Biochemist: The target is a bacterial mRNA interferase: MKMKSDEPAEVRRGDILWINCDPSVGAEPRKTRTCLVVSNDLANRFGQAVTVIPTQRYSAERARRAYMVDLRGPRSDLPSARVANASMIMTYDRSRIAARAGRVSRETLRAVDSALALHLGIEAAREAG

The starting minibinder is: MTRVQKMAIEQAKEFKKQGWDITIKSVESNEPNIIQVYLYNGDSVVFDYDEEKDTLTAYYIKA

Folding the sequences together gives this model.
Amino acid sequence: MKMKSDEPAEVRRGDILWINCDPSVGAEPRKTRTCLVVSNDLANRFGQAVTVIPTQRYSAERARRAYMVDLRGPRSDLPSARVANASMIMTYDRSRIAARAGRVSRETLRAVDSALALHLGIEAAREAG
Amino acid sequence: MTRVQKMAIEQAKEFKKQGWDITIKSVESNEPNIIQVYLYNGDSVVFDYDEEKDTLTAYYIKA
């Protein structure tokens, strides 16, 4: 078994990262956790922070809940089966990024986009056009 | 101690044999299948266990 030890030089939308979430309060994510990058790549390249949603271990029960997105898929590169919680949007300083764990497919990102829009109360522009 | 914690500790000992600076300070279950092994040097190793594939993946986490 090899140890993965590289901090990512570049962060892109759709990356799964290990984030040092502590210190935290209340219902915020805690400890070192995997999170999915949802900020756009212009912000990711030039910003001091990254916007993410935390992931949890996959279960069929969790995958059925509102705002939960199944991250599994044939083209997804994940260390283990995960769901993303689109209702827990967090912006972290880049110094909290510890390692890269993987990346989700473009198809999965479209499902994440829908869940984020629903949570944030944003109307789907595609349906209107 | 859970089975996944025992697996993580054994693999951390193997990494030490391979030359990594691994002296275990404490072990925490961030989730049932995500084990963080804290080291005396201030760093940690996070282990992600995939039950479906029966695979363990390790990440070195600098403090």
């Amino acid at each position: 078994m090899k140890m993965k030890s590289d901090e990512p030089a570049e962060v892109r939308r759709g990356d799964i990262l290990w984030i040092n979430c502590d210190p935290s309060v209340g219902a915020e994510p805690r400890k070192t956790r995997t999170c999915l990058v949802v900020s756009n790549d212009l912000a990711n390249r030039f910003g001091q922070a990254v916007t993410v949603i935390p992931t949890q271990r996959y279960s069929a029960e969790r995958a059925r809940r509102a705002y939960m997105v199944d991250l599994r898929g044939p083209r997804s590169d994940l260390p283990s089966a995960r769901v993303a919680n689109a209702s827990m949007i967090m912006t972290y300083d880049r110094s909290r990024i510890a390692a890269r764990a993987g990346r989700v497919s473009r198809e999965t990102l479209r499902a994440v986009d829908s869940a984020l829009a629903l949570h944030l109360g944003i109307e789907a522009a595609r349906e209107a056009g | 101690m859970t089975r996944v914690q025992k697996m993580a500790i054994e693999q951390a000992k193997e990494f030490k044999k391979q030359g990594w600076d691994i002296t275990i300070k404490s072990v925490e279950s961030n989730e049932p299948n995500i084990i963080q092994v804290y080291l005396y040097n201030g760093d940690s190793v996070v282990f992600d266990y995939d039950e479906e594939k029966d695979t363990l993946t390790a990440y070195y986490i600098k403090a």

Structural biologist: Every outcome here is computed from a predicted structure of the interface, and nothing is measured.

Biochemist: The first trial makes Y59->F and I61->W in the binder's fourth strand. How does it fare?

Structural biologist: It ranks far worse, so the starting design stays. Binder Y59 lies against target K4, W18 and A101, and I61 against target W18 and A98. The variant cannot be placed reliably on the target, so neither substitution can be singled out.

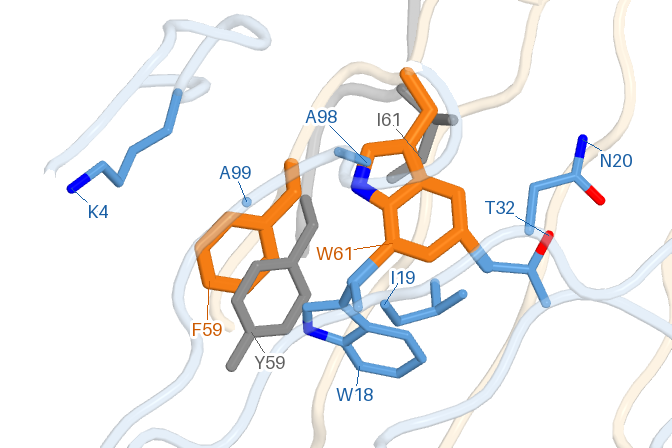
Y59->F and I61->W near target K4, W18 and A98, with old side chains gray, new ones orange and target residues blue. Here and below, any dashes link polar atoms that lie close in one sampled model; the discussion ignores those that don't recur across predictions.

Biochemist: What about D48->L, in the third strand?

Structural biologist: That ranks better and is carried forward. The aspartate touches target P79 and hydrogen-bonds to S80. Leucine gives up that bond but rests against both residues and reaches target W18, while binder Y49 gains a backbone hydrogen bond to target S80. The tryptophan and proline rings probably suit a nonpolar neighbor better than a charged one.

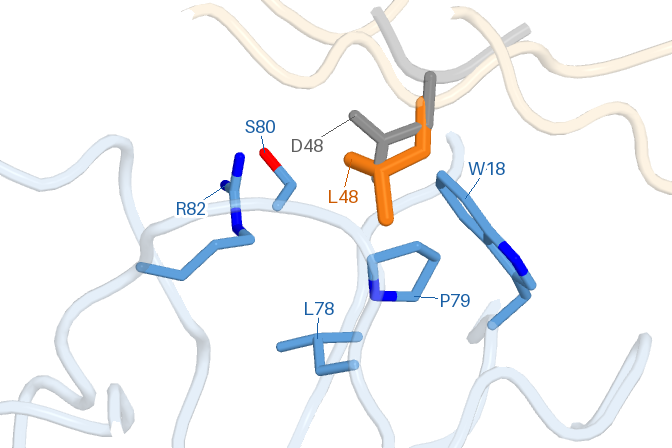
D48->L beside target W18, P79 and S80.

Biochemist: And P32->M in a loop, with D50->L in the third strand?

Structural biologist: The pair ranks far worse and is dropped. Binder P32 touches target R57, and D50 touches target P79 and S80. With no dependable model of the new complex, the contacts cannot explain the loss.

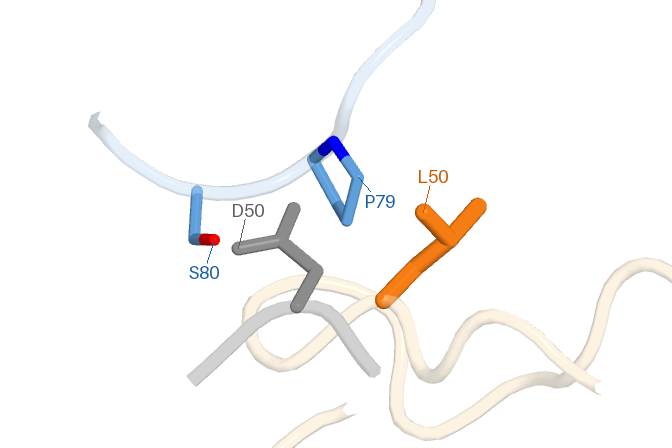
D50->L beside target P79 and S80.

Biochemist: How does L48->Y compare with the best design so far?

Structural biologist: Far worse, so leucine stays. Tyrosine still meets target W18 and P79 and adds a hydrogen bond to S80. However, binder Y49 loses its backbone bond to that serine, and binder E31 its salt bridge to target R33. The larger ring may shift how the binder sits.

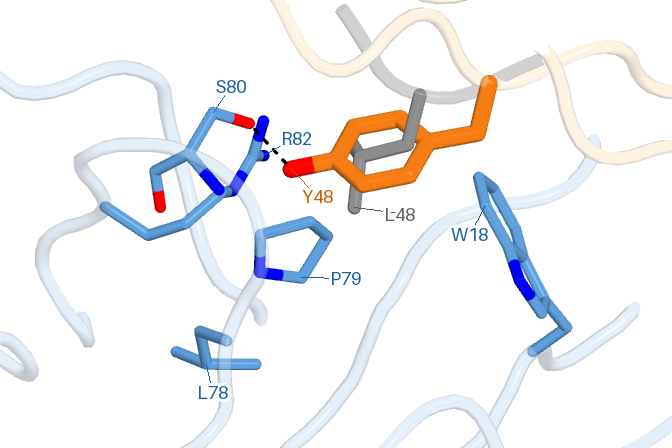
L48->Y beside target W18, P79 and S80.

Biochemist: What does A58->M do in the fourth strand?

Structural biologist: It ranks far worse and is discarded. Both residues make a backbone-to-backbone hydrogen bond with target K4. Methionine adds contact with target M3, but binder V45 loses its own, so the longer side chain may simply disturb existing packing.

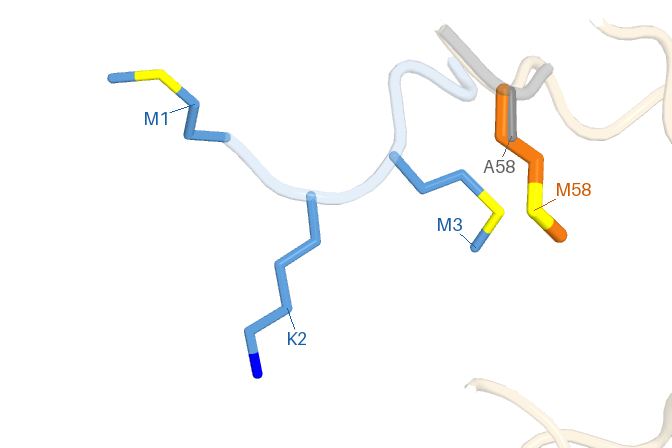
A58->M near target M1, K2 and M3.

Biochemist: And next door, Y59->W?

Structural biologist: This ranks better, becoming the best design so far. Tryptophan keeps the contacts with target K4, W18 and A101 and extends to P79. Its hydrogen bond goes to the backbone of target R100, whereas tyrosine's goes to that of A101. The broader ring seems to cover more of this patch while still offering a donor.

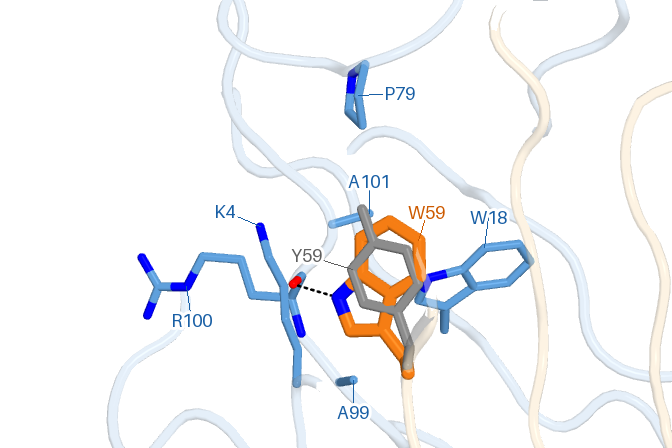
Y59->W among target K4, W18, P79, R100 and A101.

Biochemist: What happens with L48->E and Y60->E together?

Structural biologist: The design ranks far worse, and neither is kept. Binder E48 gains a hydrogen bond to target S80 and a salt bridge to R82, but loses leucine's contacts with target W18 and L78. Binder E60 retains tyrosine's partners, target M3, K4 and S5. Lost nonpolar packing is a plausible cause, though the trial does not separate the substitutions.

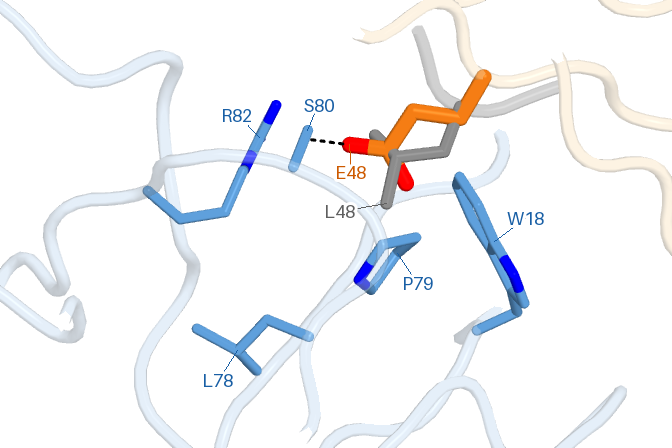
L48->E near target W18, L78, S80 and R82.

Biochemist: How about K13->L, in the helix?

Structural biologist: The ranking is essentially unchanged, and lysine stays. Neither side chain has a lasting contact with the target, which probably explains the indifference.

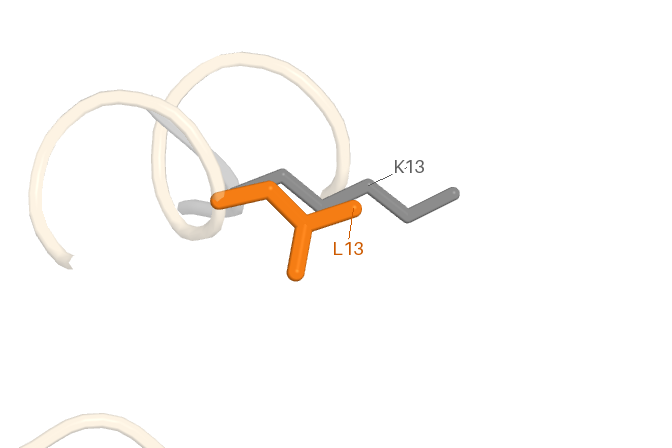
K13->L, with no target residue near enough to be drawn.

Biochemist: What about E28->N in the first strand, with P32->D?

Structural biologist: Together they rank better, and both go forward. Binder P32 only grazes target R57. Aspartate lies against target Q56 and R57, hydrogen-bonds to the R57 backbone, forms a salt bridge with R62 and bonds through its own backbone to R82. Binder N28, meanwhile, has less contact with target K31 than glutamate does. An acid among arginines looks like the useful change, but that is an inference from a pair.

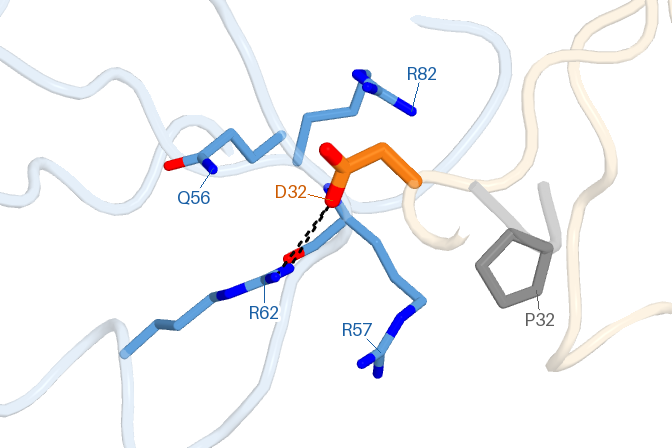
P32->D near target Q56, R57, R62 and R82, with the old binder laid onto the new pose.

Biochemist: Suppose D32->P and W59->Y come together?

Structural biologist: That ranks far worse, so both reversions are dropped. They remove the acid that pairs with target R62 and the ring that reaches target P79 and R100. No trustworthy pose emerges to show what replaces those contacts.

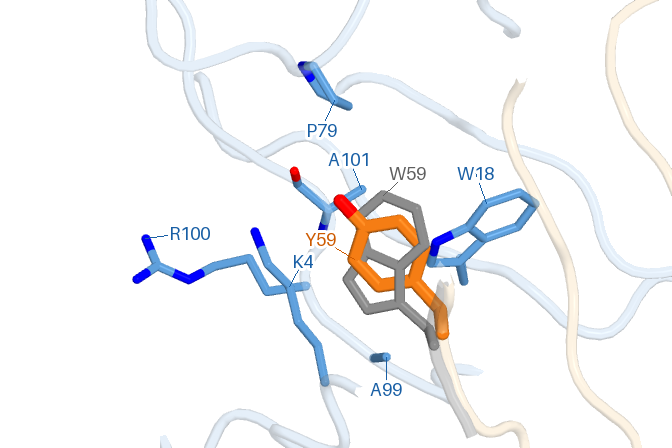
W59->Y near target W18, P79 and R100, with the variant laid onto the earlier design's pose.

Biochemist: And Y38->M in the second strand, with I61->H?

Structural biologist: Worse, and neither is adopted. Binder Y38 rests on target P29 and R30 and hydrogen-bonds to the R30 backbone, while methionine makes no stable contact. Binder H61 touches target W18 and A98, as isoleucine does. Losing tyrosine is the more visible change, although a more polar residue at 61 could also cost something.

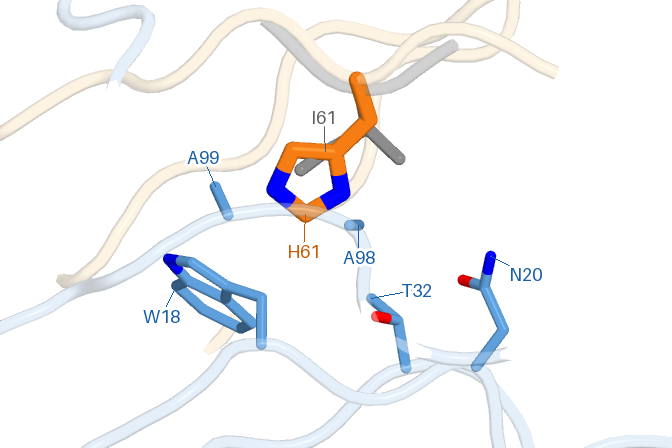
I61->H beside target W18 and A98.

Biochemist: How do D32->P, N33->D and L48->D fare as a set?

Structural biologist: They rank worse and are set aside. Binder D33 keeps asparagine's contact with target R57, D48 still touches target W18 and P79, and both form salt bridges with target R82. Proline, though, loses the bridge to target R62 and only brushes R57. The new charge pairs apparently fail to make up for the loop aspartate and the leucine.

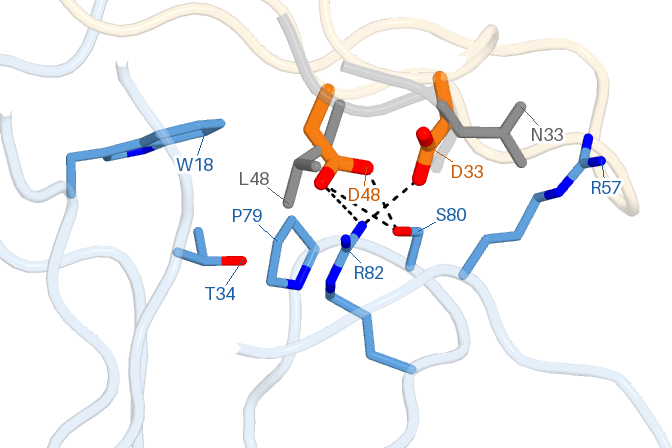
L48->D and N33->D near target W18, R57, S80 and R82.

Biochemist: What of E31->W, V45->W and L56->I?

Structural biologist: This trial ranks far worse, leaving the best design so far in place. Beforehand, binder E31 bonds through its backbone to target R57, V45 touches target M3, and L56 just reaches target M1. Two bulky rings may be hard to accommodate, but the variant's placement is too uncertain to tell.

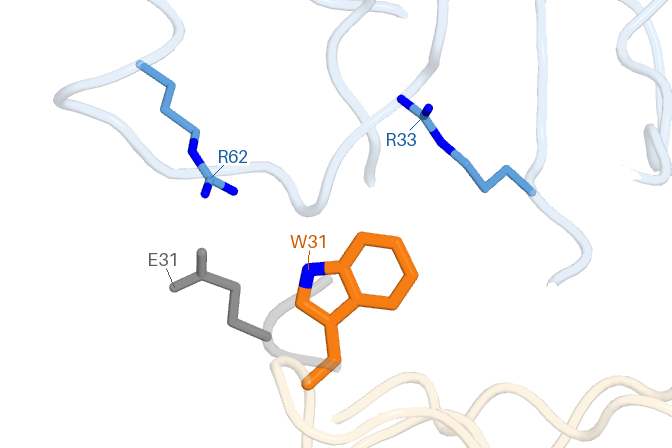
E31->W near target R33 and R62, with the variant laid onto the earlier design's pose.

Biochemist: What does W59->Y do alone?

Structural biologist: It ranks worse, so tryptophan stays. Tyrosine holds on to target K4, W18 and A101 but loses P79, and its hydrogen bond returns from the R100 backbone to that of A101. This mirrors the earlier swap and supports the case for the broader ring.

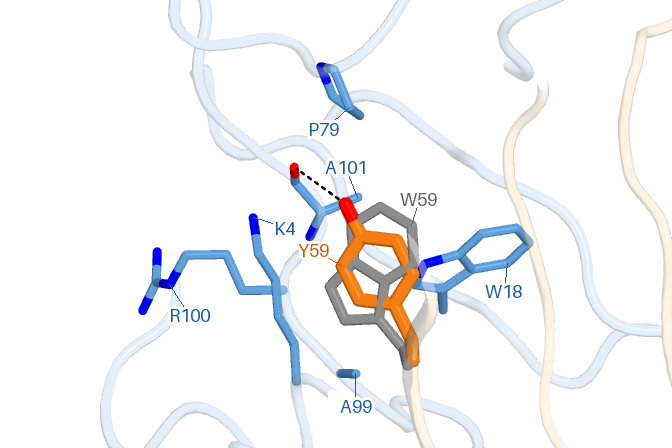
W59->Y among target K4, W18, P79, R100 and A101.

Biochemist: And Q11->M, N28->E and N33->D?

Structural biologist: The combination ranks better, and all three are kept. In the helix, M11 touches target M1 as glutamine does, and binder E14 and Q18 gain contacts with that residue. Binder E28 forms a salt bridge with target K31, while D33 stays against target R57 and adds one with R82. Some loop contacts with target Q56 and R57 are lost. Better charge matching and packing around target M1 could both contribute.

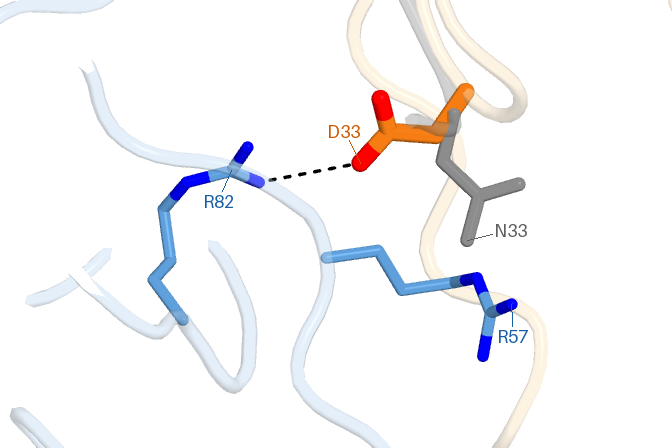
N33->D beside target R57 and R82.

Biochemist: What follows from M11->Q with D32->P?

Structural biologist: A far worse ranking, so neither is retained. Binder D32 has salt bridges with target R57 and R62, whereas proline makes no persistent contact. Glutamine still touches target M1, but binder E14 and Q18 let go of it. Either site could account for the drop.

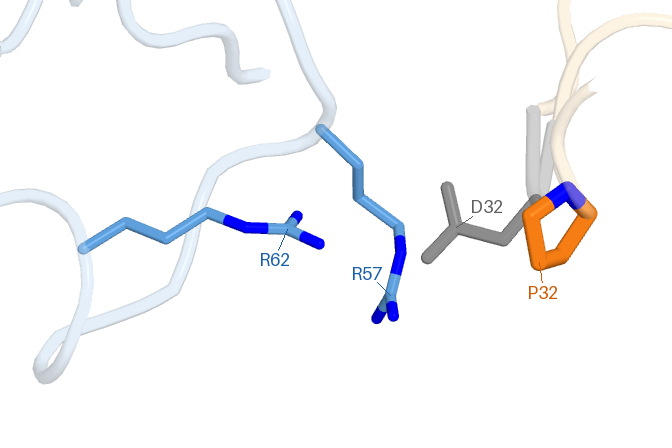
D32->P beside target R57 and R62.

Biochemist: How about D50->L with E51->G, where the third strand runs into a loop?

Structural biologist: They rank far worse and are discarded. Binder D50 lies against target S80, and E51 forms a salt bridge with target R57. Removing two acids near a basic surface may hurt, as may glycine's flexibility, but there is no reliable pose to check against.

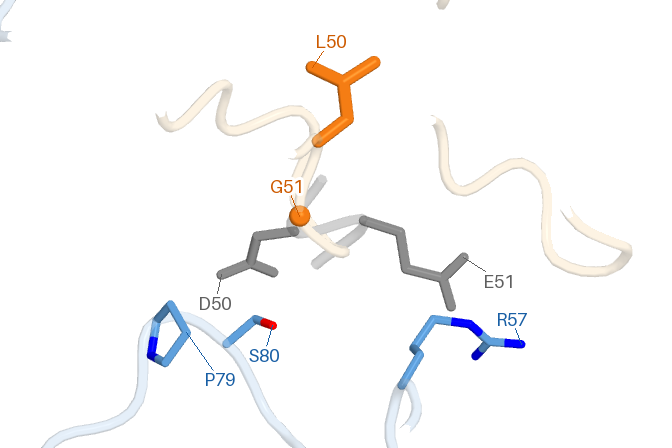
D50->L and E51->G near target R57, P79 and S80, with the variant laid onto the earlier design's pose.

Biochemist: And Y60->L, in the fourth strand?

Structural biologist: It ranks about level, and tyrosine remains. Leucine preserves the contact with target M3 and the backbone hydrogen bond with K4, and also touches S5. The aromatic ring appears dispensable here.

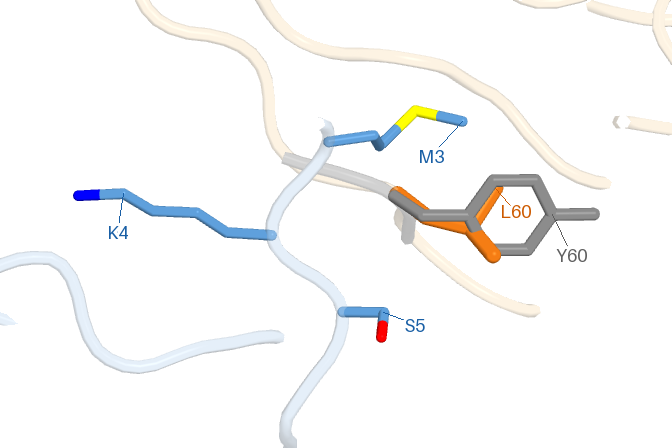
Y60->L alongside target M3, K4 and S5.

Biochemist: What about W20->F, D33->N and W59->F?

Structural biologist: The set ranks far worse and is not kept. In its loop, binder F20 touches target M3 as tryptophan does. Binder N33 loses the salt bridge with target R82, and F59 keeps its packing partners but cannot hydrogen-bond to the target R100 backbone. Those polar losses may explain the result, though none is isolated.

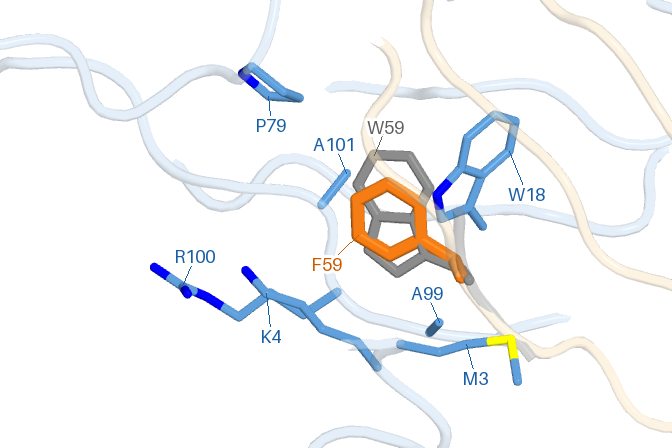
W59->F among target K4, W18, P79 and R100.

Biochemist: Which design comes out best overall?

Structural biologist: The one carrying Q11->M, P32->D, N33->D, D48->L and Y59->W, with position 28 back at glutamate. It ranks far better than the start, and its interface is predicted with confidence.

Its sequence is: MTRVQKMAIEMAKEFKKQGWDITIKSVESNEDDIIQVYLYNGDSVVFLYDEEKDTLTAWYIKA

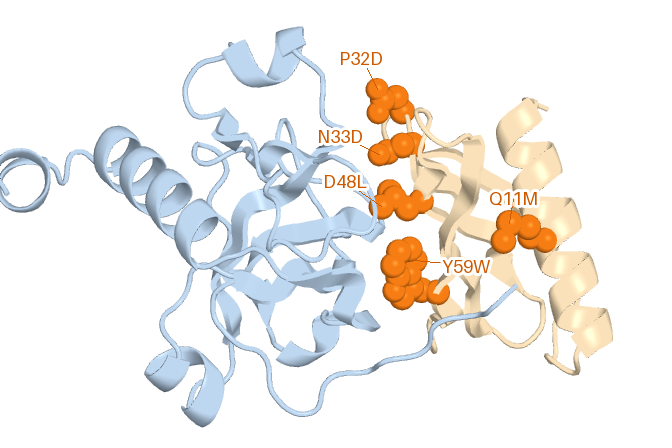
The whole final complex, with the target pale blue, the binder pale orange and side chains that differ from the start as orange spheres.

Biochemist: So what does this target want from a binder?

Structural biologist: The predictions favor covering target W18 and P79 with leucine at binder position 48 and tryptophan at 59, which also donates a hydrogen bond to the target backbone. Single substitutions support both choices. They also favor acids at binder positions 32 and 33, facing target R57, R62 and R82, although that evidence comes from combined changes. Along target M1 to K4, the preferred design packs with M11, F15, W20 and V45 and pairs its backbone through positions 58 and 60. Small alanine suits 58, while tyrosine or leucine serves at 60.

The predictions argue against tyrosine or an acid at binder position 48, methionine at 58 and smaller rings at 59. With less certainty, because the changes come in groups, they also discourage restoring proline at 32 or giving up binder Y38, D50 and E51.